# Minibinder design against ribosomal RNA small subunit methyltransferase G

The starting design was a helical minibinder of 91 residues that sat against bacterial ribosomal RNA small subunit methyltransferase G mainly through its fourth helix. All structures and rankings here came from computation, and no affinity was measured.

Target sequence: MANTALADTRSELEAGARALGLPLEGVQLDRLLAYQVLLAKWNRVYNLTAIRDAGDMLTHHLLDSLAAVPRIAELVRRVQPEASRVLDVGSGGGLPGIPLAIACPDIGVTMVDIVQKKTAFLTQCRAELGLTNAQSHWGHVEKLADAVGYGVITSRAFAELNDFVRLAGHLLAPGGRMVAMKGVRPDAEIARLPEGWAVESIERLTVPGLPAERHLVILAPSA

Starting binder sequence: SRELRRMIRRVLRQNEYDPDEVLRRMRRALRENPRTPRSEEEAIDLLMDILGRGLSGPNAQYAYDQVYFAVVLNRRLPAQVMEFLEELAGE

The two are predicted to dock like this:
């Protein structure tokens, strides 16, 4: 079962990525599969994710994160080159940060988490997968300072939208966007956004093999 | 721990879960493998372990992460986790 599931997983990953408009190279597919193995291994000892089934990890972790990549890549490339990089807030097990770094080797990705053991996992992923475009930072995002900022600041299910912009919004480069990955359309959270922030768009995603609502909420400073 | 329970229920409803059903599953998970956390960190780890066991379906990871960050980003909620777990085990 496990060996057959691994072979099926690679084929499903390749097909899913193609359906998302991401024709990944063989080395990128191998790195994503190796990441899934590392995540499963570490999750046995630490609570990195809620998903424990290997089949569900493909859809709920890998393809879910990859579905956000085309839009994040488009947005991050609109800013000045020095800020054409992504910050993944509360990265945890590296989602979406690690899949993004694998899929887009020319985009710098910084993953921040307040839990040291989670950033230790991210550091091991960077080393074992050879991700020269990825960085990890142990710390509180609200205390970070960066003179250049980030073209995209993203998170998967990091708190509510008001906390996301309040804690990380100061790191947004001019022309940048905050990108929140959500399942259900978060109308109540949107209604609670603080002054100075507005929803630019709410974009439904289709994640191959995942029969559920998925949305990107794109936020910008309001004039 | 009323504040913590209220937050967990709100997050669960926002992700289309029945809070009572998830809490029942969490209680079952806790009772099947009883543990007594010795610190806030251990209590939060236990909370997230039983929550993960109580969640299923496509929204599980999003609900899981939202509870986690709601706890760790709040000044008061981390200290409430041990009492919440004791209350849950006694129900």
């Amino acid at each position: 079962m496990a060996n057959t599931a691994l072979a099926d997983t690679r084929s499903e990953l390749e097909a899913g990525a193609r359906a998302l408009g991401l024709p990944l190279e063989g080395v990128q597919l191998d790195r994503l599969l190796a990441y899934q193995v590392l995540l499963a291994k570490w999750n046995r000892v630490y609570n990195l994710t809620a998903i424990r089934d290997a089949g569900d990890m493909l859809t709920h972790h890998l393809l879910d994160s990859l579905a956000a990549v085309p839009r994040i890549a488009e947005l991050v490339r609109r800013v000045q080159p020095e800020a054409s990089r992504v910050l993944d807030v509360g990265s945890g097990g590296g989602l979406p940060g690690i899949p993004l770094a694998i899929a887009c080797p020319d985009i710098g990705v910084t993953m921040v988490d307040i839990v040291q053991k989670k950033t230790a996992f991210l550091t091991q992923c960077r080393a074992e997968l050879g991700l020269t475009n990825a960085q990890s930072h142990w710390g509180h995002v609200e205390k970070l300072a960066d003179a250049v900022g980030y073209g995209v600041i993203t998170s998967r299910a990091f708190a509510e939208l008001n906390d996301f912009v309040r804690l990380a919004g100061h790191l947004l480069a001019p022309g940048g966007r905050m990108v929140a990955m959500k399942g259900v359309r978060p109308d109540a959270e949107i209604a609670r956004l603080p002054e100075g922030w507005a929803v630019e768009s709410i974009e439904r995603l289709t994640v191959p093999g995942l029969p559920a609502e998925r949305h990107l909420v794109i936020l910008a400073p309001s004039a | 721990s009323r504040e913590l329970r209220r937050m967990i229920r709100r997050v669960l409803r926002q992700n289309e879960y029945d809070p009572d059903e998830v809490l029942r599953r969490m209680r079952r998970a806790l009772r099947e493998n009883p543990r007594t956390p010795r610190s806030e960190e251990e209590a939060i780890d236990l909370l997230m372990d039983i929550l993960g066991r109580g969640l299923s379906g496509p929204n599980a990871q999003y609900a899981y992460d939202q509870v986690y960050f709601a706890v760790v980003l709040n000044r008061r909620l981390p200290a409430q986790v041990m009492e919440f777990l004791e209350e849950l085990a006694g129900e």

On binder helix 4, Gln61 lay against the target loop around Ala50, Tyr62 hydrogen-bonded to target Asp64, and Asp65 formed a salt bridge with target Arg156. Farther along, binder Phe69, Val72 and Leu73 covered a largely nonpolar patch that included target Ile114, Phe158 and Leu167. Outside this helix, binder Arg10, Asp45 and Asp49 paired with target Glu160, Lys117 and Arg52, respectively. This design was the first lead, and every change below was made in the binder.

Step 1. Changing glutamate 41 to leucine and aspartate 49 to asparagine ranked far lower than the starting design, which was kept. Binder Glu41 had made no lasting contact, while Asp49 had paired with target Arg52. The variant could not be placed reliably on the target, so the contacts did not reveal which change was responsible.

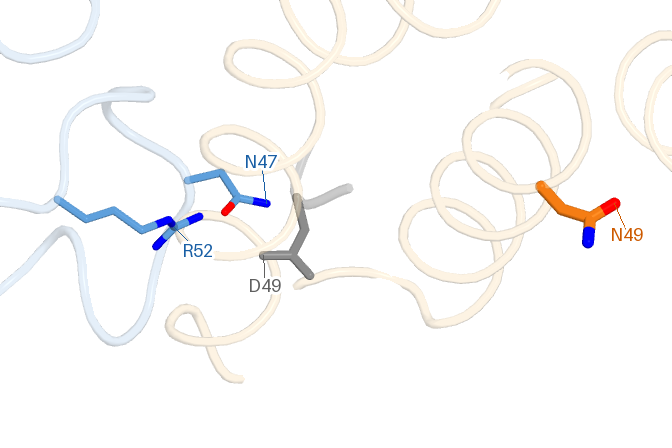
Aspartate 49 (gray) to asparagine (orange), overlaid on the earlier pose, with target Asn47 and Arg52 in blue. Throughout, dashed lines are the polar contacts of just the one model drawn; the text counts only contacts that most of the models share.

Step 2. Aspartate 45 to histidine, with tyrosine 62 to histidine, left the ranking about level, and neither was adopted. Binder His45 hydrogen-bonded to target Asn47, and the salt bridge to target Lys117 passed to binder Glu41. Binder His62 touched less of the target than tyrosine had but kept the hydrogen bond to target Asp64, suggesting that a smaller polar ring could do much of the same work.

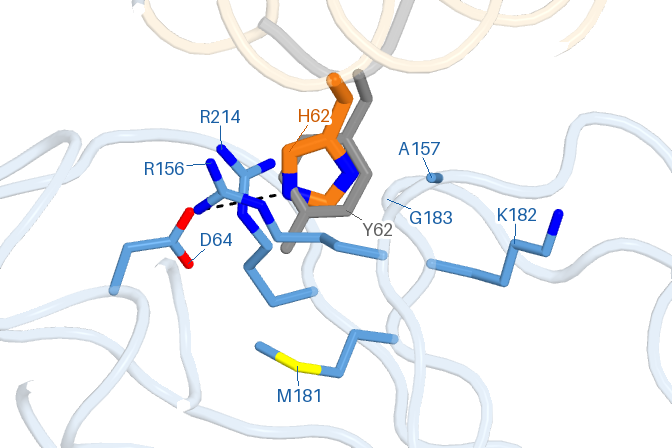
Tyrosine 62 to histidine, among target Asp64, Arg156, Lys182 and Arg214.

Step 3. With glutamine 61 changed to aspartate and glutamine 66 to asparagine, the design ranked higher and became the current lead. Where Gln61 had mostly packed, binder Asp61 formed a salt bridge with target Arg156 and hydrogen-bonded to target His61 and the backbone of Ala50 and Ile51. A short carboxylate plausibly suited this mix of positive charge and hydrogen-bond donors. Binder Asn66 only grazed target Ala157, though the two changes were not tested separately. Binder Asp49 also lost its salt bridge, which evidently was not essential.

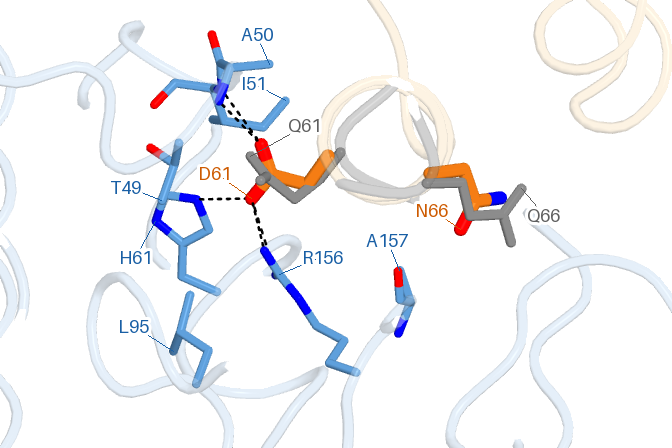
Glutamine 61 to aspartate and glutamine 66 to asparagine, with target Ala50, Ile51, His61, Arg156 and Ala157.

Step 4. Aspartate 49 to leucine and leucine 73 to tryptophan made little difference to the ranking, so the lead stood. Binder position 49 hardly reached the target with either side chain. Binder Trp73 stayed against target Leu167 and traded packing on target Phe158 for a hydrogen bond to Glu142, so there appeared to be room for a large ring.

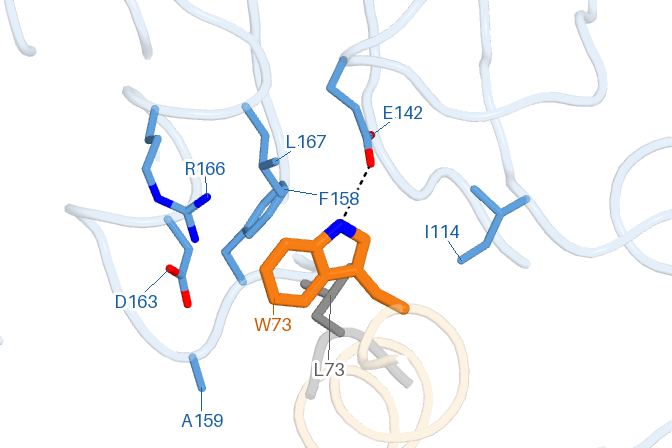
Leucine 73 to tryptophan, near target Glu142, Phe158 and Leu167.

Step 5. Aspartate 45 to lysine, together with aspartate 65 to isoleucine, was strongly disfavored by the calculation and dropped. No dependable arrangement of the complex emerged. Isoleucine could not replace the salt bridge from binder Asp65 to target Arg156, and lysine would have brought positive charge near target Lys117. Either could have contributed.

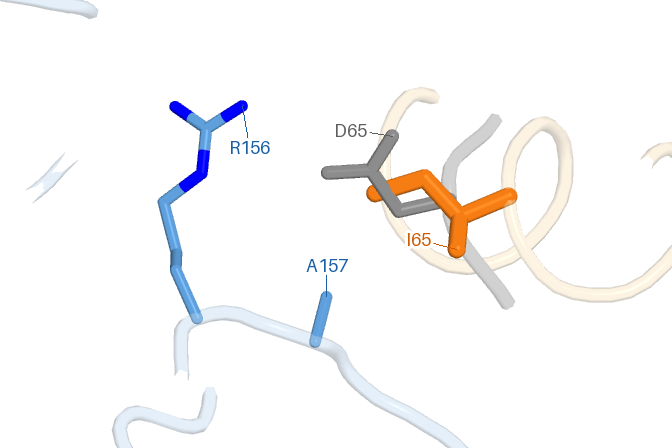
Aspartate 65 to isoleucine, overlaid on the earlier pose beside target Arg156 and Ala157.

Step 6. Changing alanine 60 to lysine and phenylalanine 69 to glutamine produced a near tie, leaving the lead in place. Binder position 60 exchanged packing on target Ile51 for a hydrogen bond to the backbone of target Ala50. Binder Gln69 only brushed target Gly90 and Phe158, where the ring had rested. New contacts, including one from binder Gln14 to target Glu160, may have offset that loss.

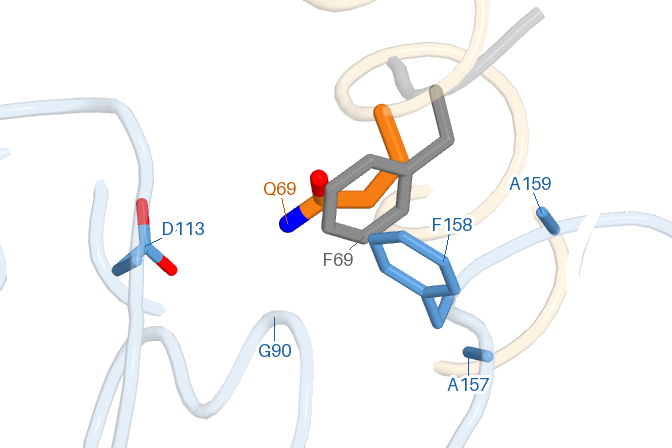
Phenylalanine 69 to glutamine, with target Gly90, Asp113, Ala157 and Phe158.

Step 7. The variant with aspartate 49 changed to glutamine and aspartate 65 to valine was predicted to bind far more weakly and was discarded. Its position on the target was uncertain. Binder Asp49 had been marginal and had tolerated leucine, so suspicion fell on the loss of the Asp65 salt bridge to target Arg156. As in step 5, a nonpolar side chain had replaced that acid alongside a second change.

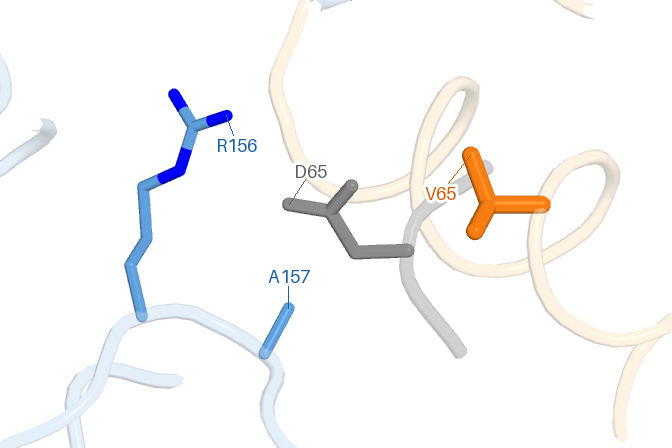
Aspartate 65 to valine, superimposed on the earlier pose with target Arg156 and Ala157.

Step 8. Glutamate 16 to valine plus aspartate 61 to glutamate ranked lower and was not kept. Binder Val16 largely lost touch with target Val184. Binder Glu61 retained the salt bridge and the bonds to the target backbone, but no longer hydrogen-bonded to target His61. The longer acid may have fitted less precisely, although the lost packing at position 16 could also have mattered.

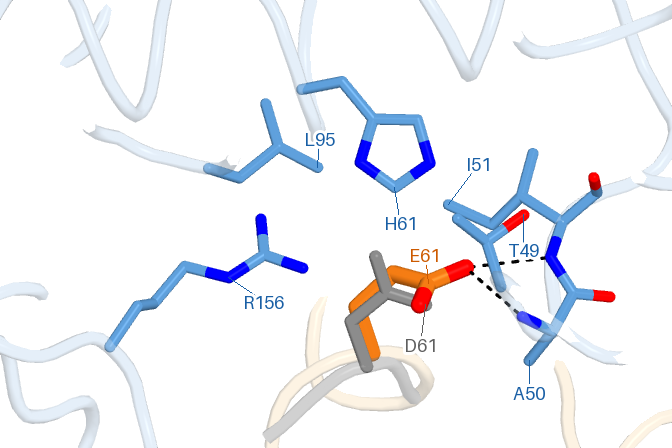
Aspartate 61 to glutamate, with target Ala50, Ile51, His61 and Arg156.

Step 9. Tyrosine 62 to serine and phenylalanine 69 to arginine together ranked far below the current lead, which stayed. Binder Tyr62 had bonded to target Asp64 and lain against Arg156, Ala157, Lys182 and Arg214, whereas serine scarcely reached target Arg156. Binder Arg69 still packed against target Phe158. Emptying the tyrosine site was a likely cost, perhaps compounded by placing a charge on a nonpolar patch.

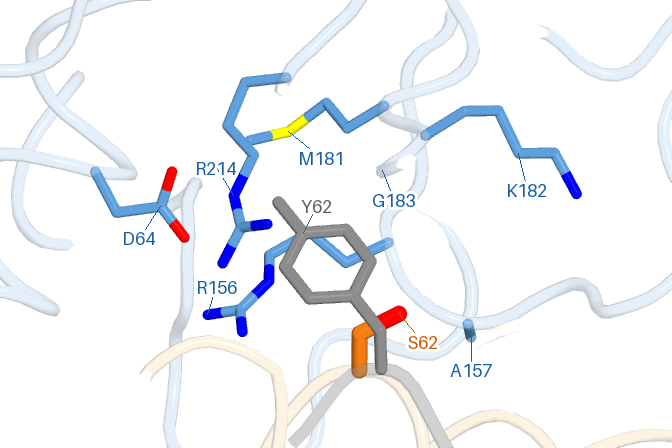
Tyrosine 62 to serine, among target Asp64, Arg156, Lys182 and Arg214.

Step 10. After arginine 10 was changed to lysine and phenylalanine 69 to methionine, the design was predicted to bind more tightly and became the current lead. Binder Lys10 preserved the salt bridge to target Glu160. Binder Met69 stayed on target Phe158 and touched Ala157 in place of Gly90, while binder Asp61 settled against target Thr49 and Ala50. A flexible nonpolar chain may have let the helix seat better, but its effect was not separated from that of the lysine.

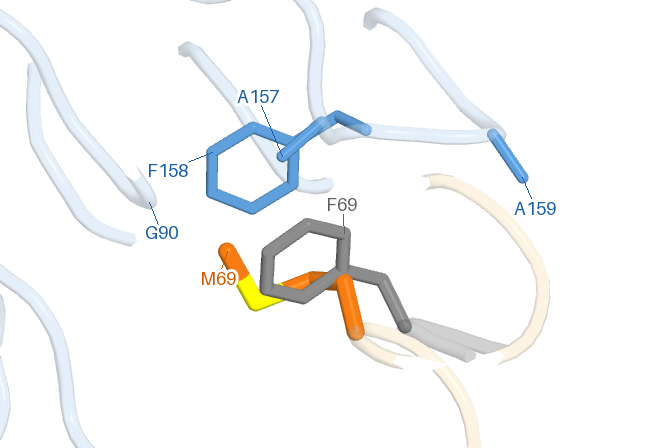
Phenylalanine 69 to methionine, with target Gly90, Ala157, Phe158 and Ala159.

Step 11. Asparagine 66 to methionine, combined with methionine 69 to valine, was heavily disfavored by the calculation and set aside. The variant had no trustworthy placement. In the current lead, binder Asn66 hydrogen-bonded to the backbone of target Arg156 and Ala157, a role for which methionine lacks the amide. Valine at binder position 69 may also have been too short to reach target Phe158.

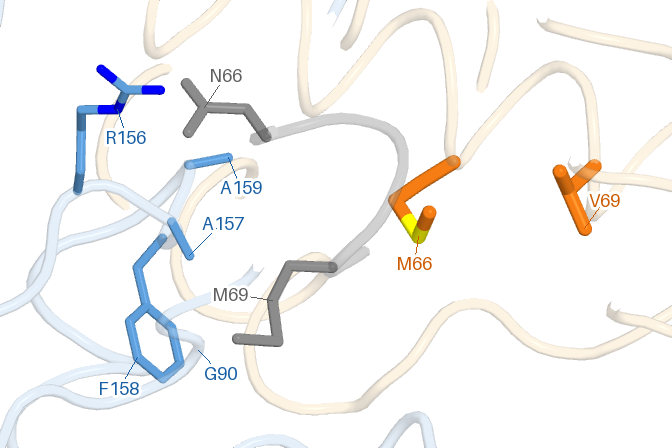
Asparagine 66 to methionine and methionine 69 to valine, overlaid on the earlier pose near target Arg156, Ala157 and Phe158.

Step 12. Changing aspartate 45 to serine and tyrosine 64 to asparagine weakened predicted binding, and the lead was retained. Binder Ser45 lost the salt bridge to target Lys117. Binder Asn64 touched only target Ala50, whereas tyrosine had also covered Asn47 and Thr49. Both smaller side chains withdrew from target Asn47, which probably loosened the hold on that loop.

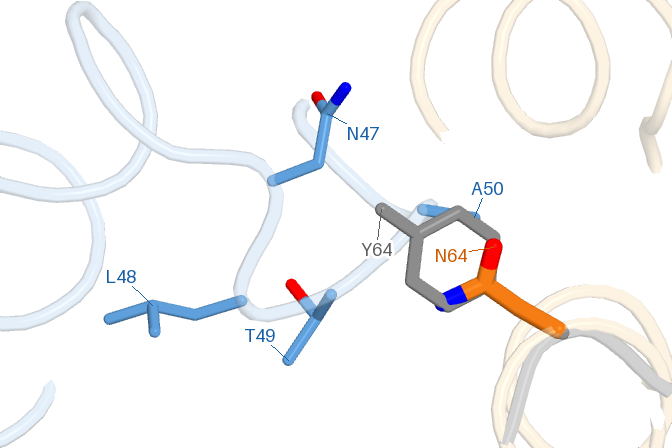
Tyrosine 64 to asparagine, beside target Asn47, Leu48, Thr49 and Ala50.

Step 13. Glutamate 16 to leucine and aspartate 45 to glutamate ranked about even with the current lead and were not carried forward. Binder Leu16 rested on target Val184 as glutamate had, suggesting that this contact needed no charge. Binder Glu45 gave up the salt bridge to target Lys117 but added a hydrogen bond to target Asn47, possibly an even exchange.

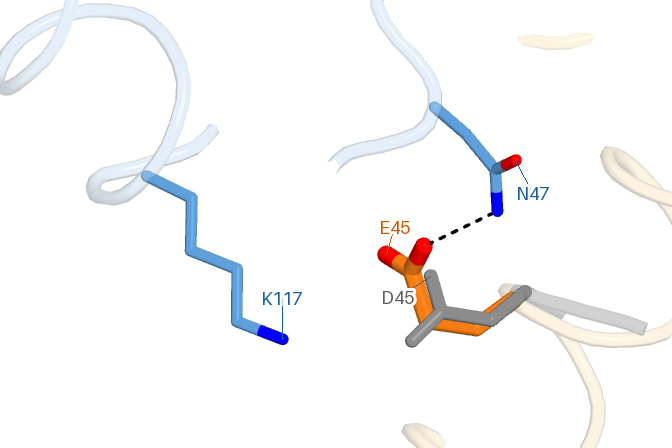
Aspartate 45 to glutamate, with target Asn47 and Lys117.

Step 14. Tyrosine 64 to phenylalanine, with tyrosine 68 to asparagine, was neither favored nor disfavored, so the lead stood. Binder Phe64 lost the hydrogen bond to target Asn47 but still lay along the loop from Asn47 to Ala50, implying that the hydroxyl was dispensable. Binder Asn68 kept only faint contact with target Val115 and Lys118, at no evident net cost.

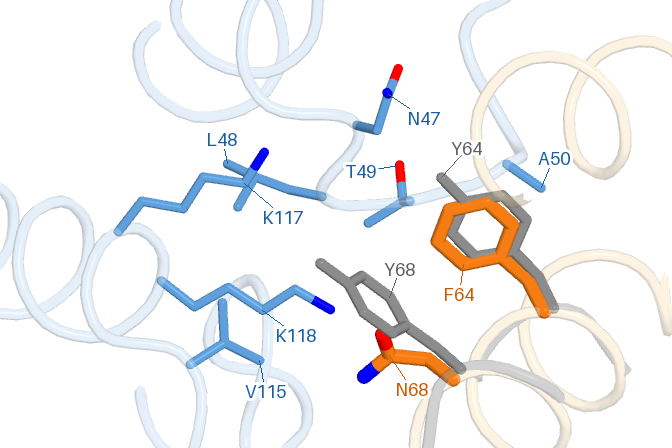
Tyrosine 64 to phenylalanine and tyrosine 68 to asparagine, with target Asn47, Thr49, Val115 and Lys118.

Step 15. With aspartate 61 changed to histidine and leucine 73 to phenylalanine, the design ranked lower and was dropped. Binder His61 hydrogen-bonded to target His60 and Arg156, but lacked the salt bridge and the bonds to the backbone of target Ala50 and Ile51. Binder Phe73 packed more fully than leucine against target Ile114 and Leu167, so the missing carboxylate seemed the likelier cause.

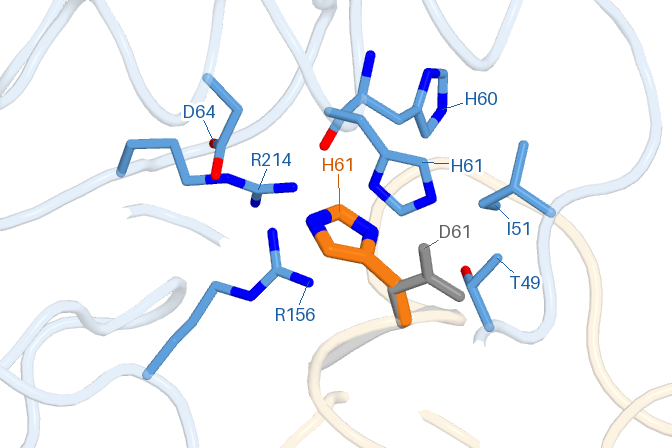
Aspartate 61 to histidine, among target Ile51, His60, His61 and Arg156.

Step 16. Asparagine 59 to isoleucine and aspartate 61 to threonine gave much weaker predicted binding, and neither was kept. Binder Ile59 lost the hydrogen bond to target Arg214, as did the backbone of neighboring Pro58. Binder Thr61 offered target Arg156 a hydrogen bond in place of a salt bridge and no longer bonded to the target loop. Losing polar anchors at both sites may explain the size of the drop.

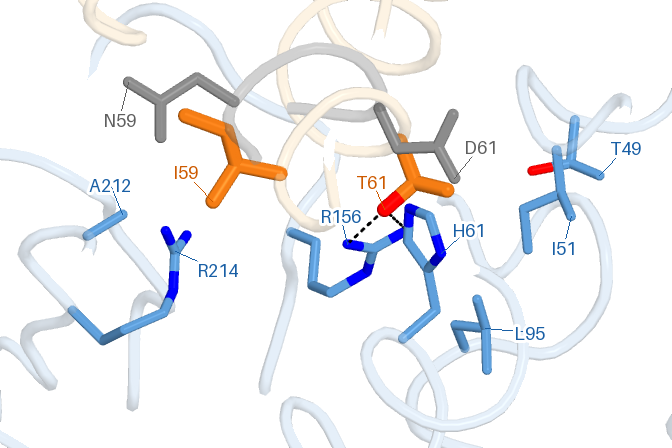
Aspartate 61 to threonine and asparagine 59 to isoleucine, with target Ile51, His61, Arg156, Ala212 and Arg214.

Step 17. Changing valine 72 to serine and leucine 73 to arginine left the ranking essentially unchanged, and the lead remained. Binder Ser72 still touched target Ile114 but not Val115. Binder Arg73 lay against target Ile114 and Phe158 and formed a salt bridge with Glu142. This end of the helix appeared to accept polar side chains as well as nonpolar ones.

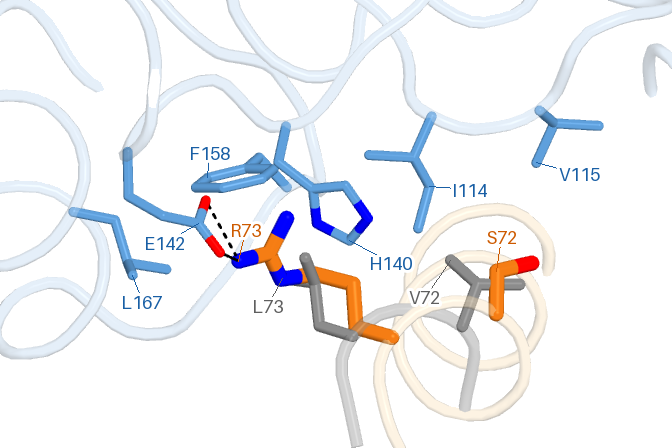
Leucine 73 to arginine and valine 72 to serine, near target Ile114, Val115, Glu142 and Phe158.

Step 18. Aspartate 61 to histidine, paired with tyrosine 62 to serine, was disfavored by the calculation and not adopted. Binder His61 hydrogen-bonded to target Thr49 and Arg156 without a salt bridge, and binder Ser62 made no persistent contact. Each change had appeared in an earlier lower-ranked variant, consistent with a preference for the acid and the ring, though their shares remained unresolved.

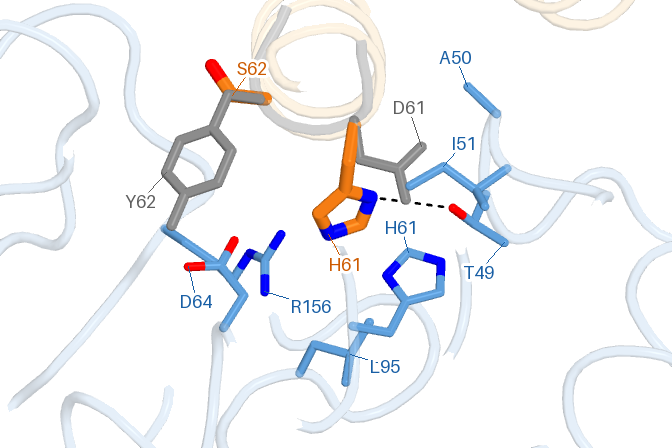
Aspartate 61 to histidine and tyrosine 62 to serine, with target Thr49, His61, Asp64 and Arg156.

The best design overall was the lead from step 10, which ranked higher than the start and had a confidently predicted interface. It carried arginine 10 to lysine, glutamine 61 to aspartate, glutamine 66 to asparagine and phenylalanine 69 to methionine.

Final binder sequence: SRELRRMIRKVLRQNEYDPDEVLRRMRRALRENPRTPRSEEEAIDLLMDILGRGLSGPNADYAYDNVYMAVVLNRRLPAQVMEFLEELAGE

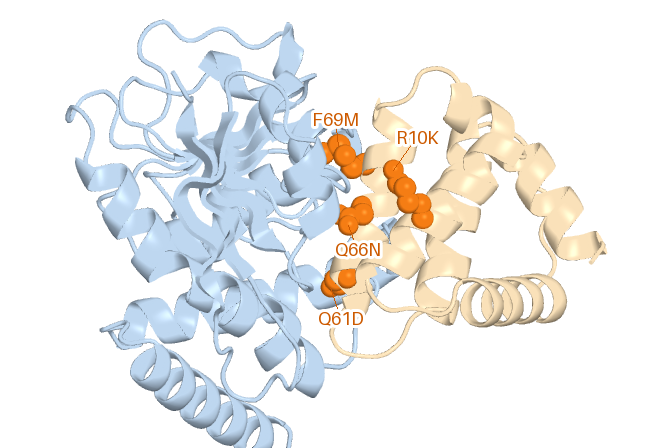
The final complex, with the target in pale blue, the binder in pale orange and side chains that differ from the start as orange spheres.

The predictions favored a binder whose fourth helix presented aspartates at positions 61 and 65 to target Arg156. Beside them, they favored a hydrogen-bonding ring at binder position 62 to reach target Asp64, and an aromatic ring at binder position 64 along the target's Asn47 loop. The preferred design also had asparagines at 59 and 66, bonding to target Arg214 and the backbone around Ala157, methionine at 69 against target Phe158, and a positive charge at 10 facing target Glu160. Binder positions 60, 68, 72 and 73 were more permissive.

Because the changes came in pairs, these individual preferences were inferences. The choices to avoid, as far as the calculation indicated, were nonpolar residues at binder position 65, longer or uncharged replacements for Asp61, small side chains at 62 or 64, and nonpolar replacements for the amides at 59 and 66.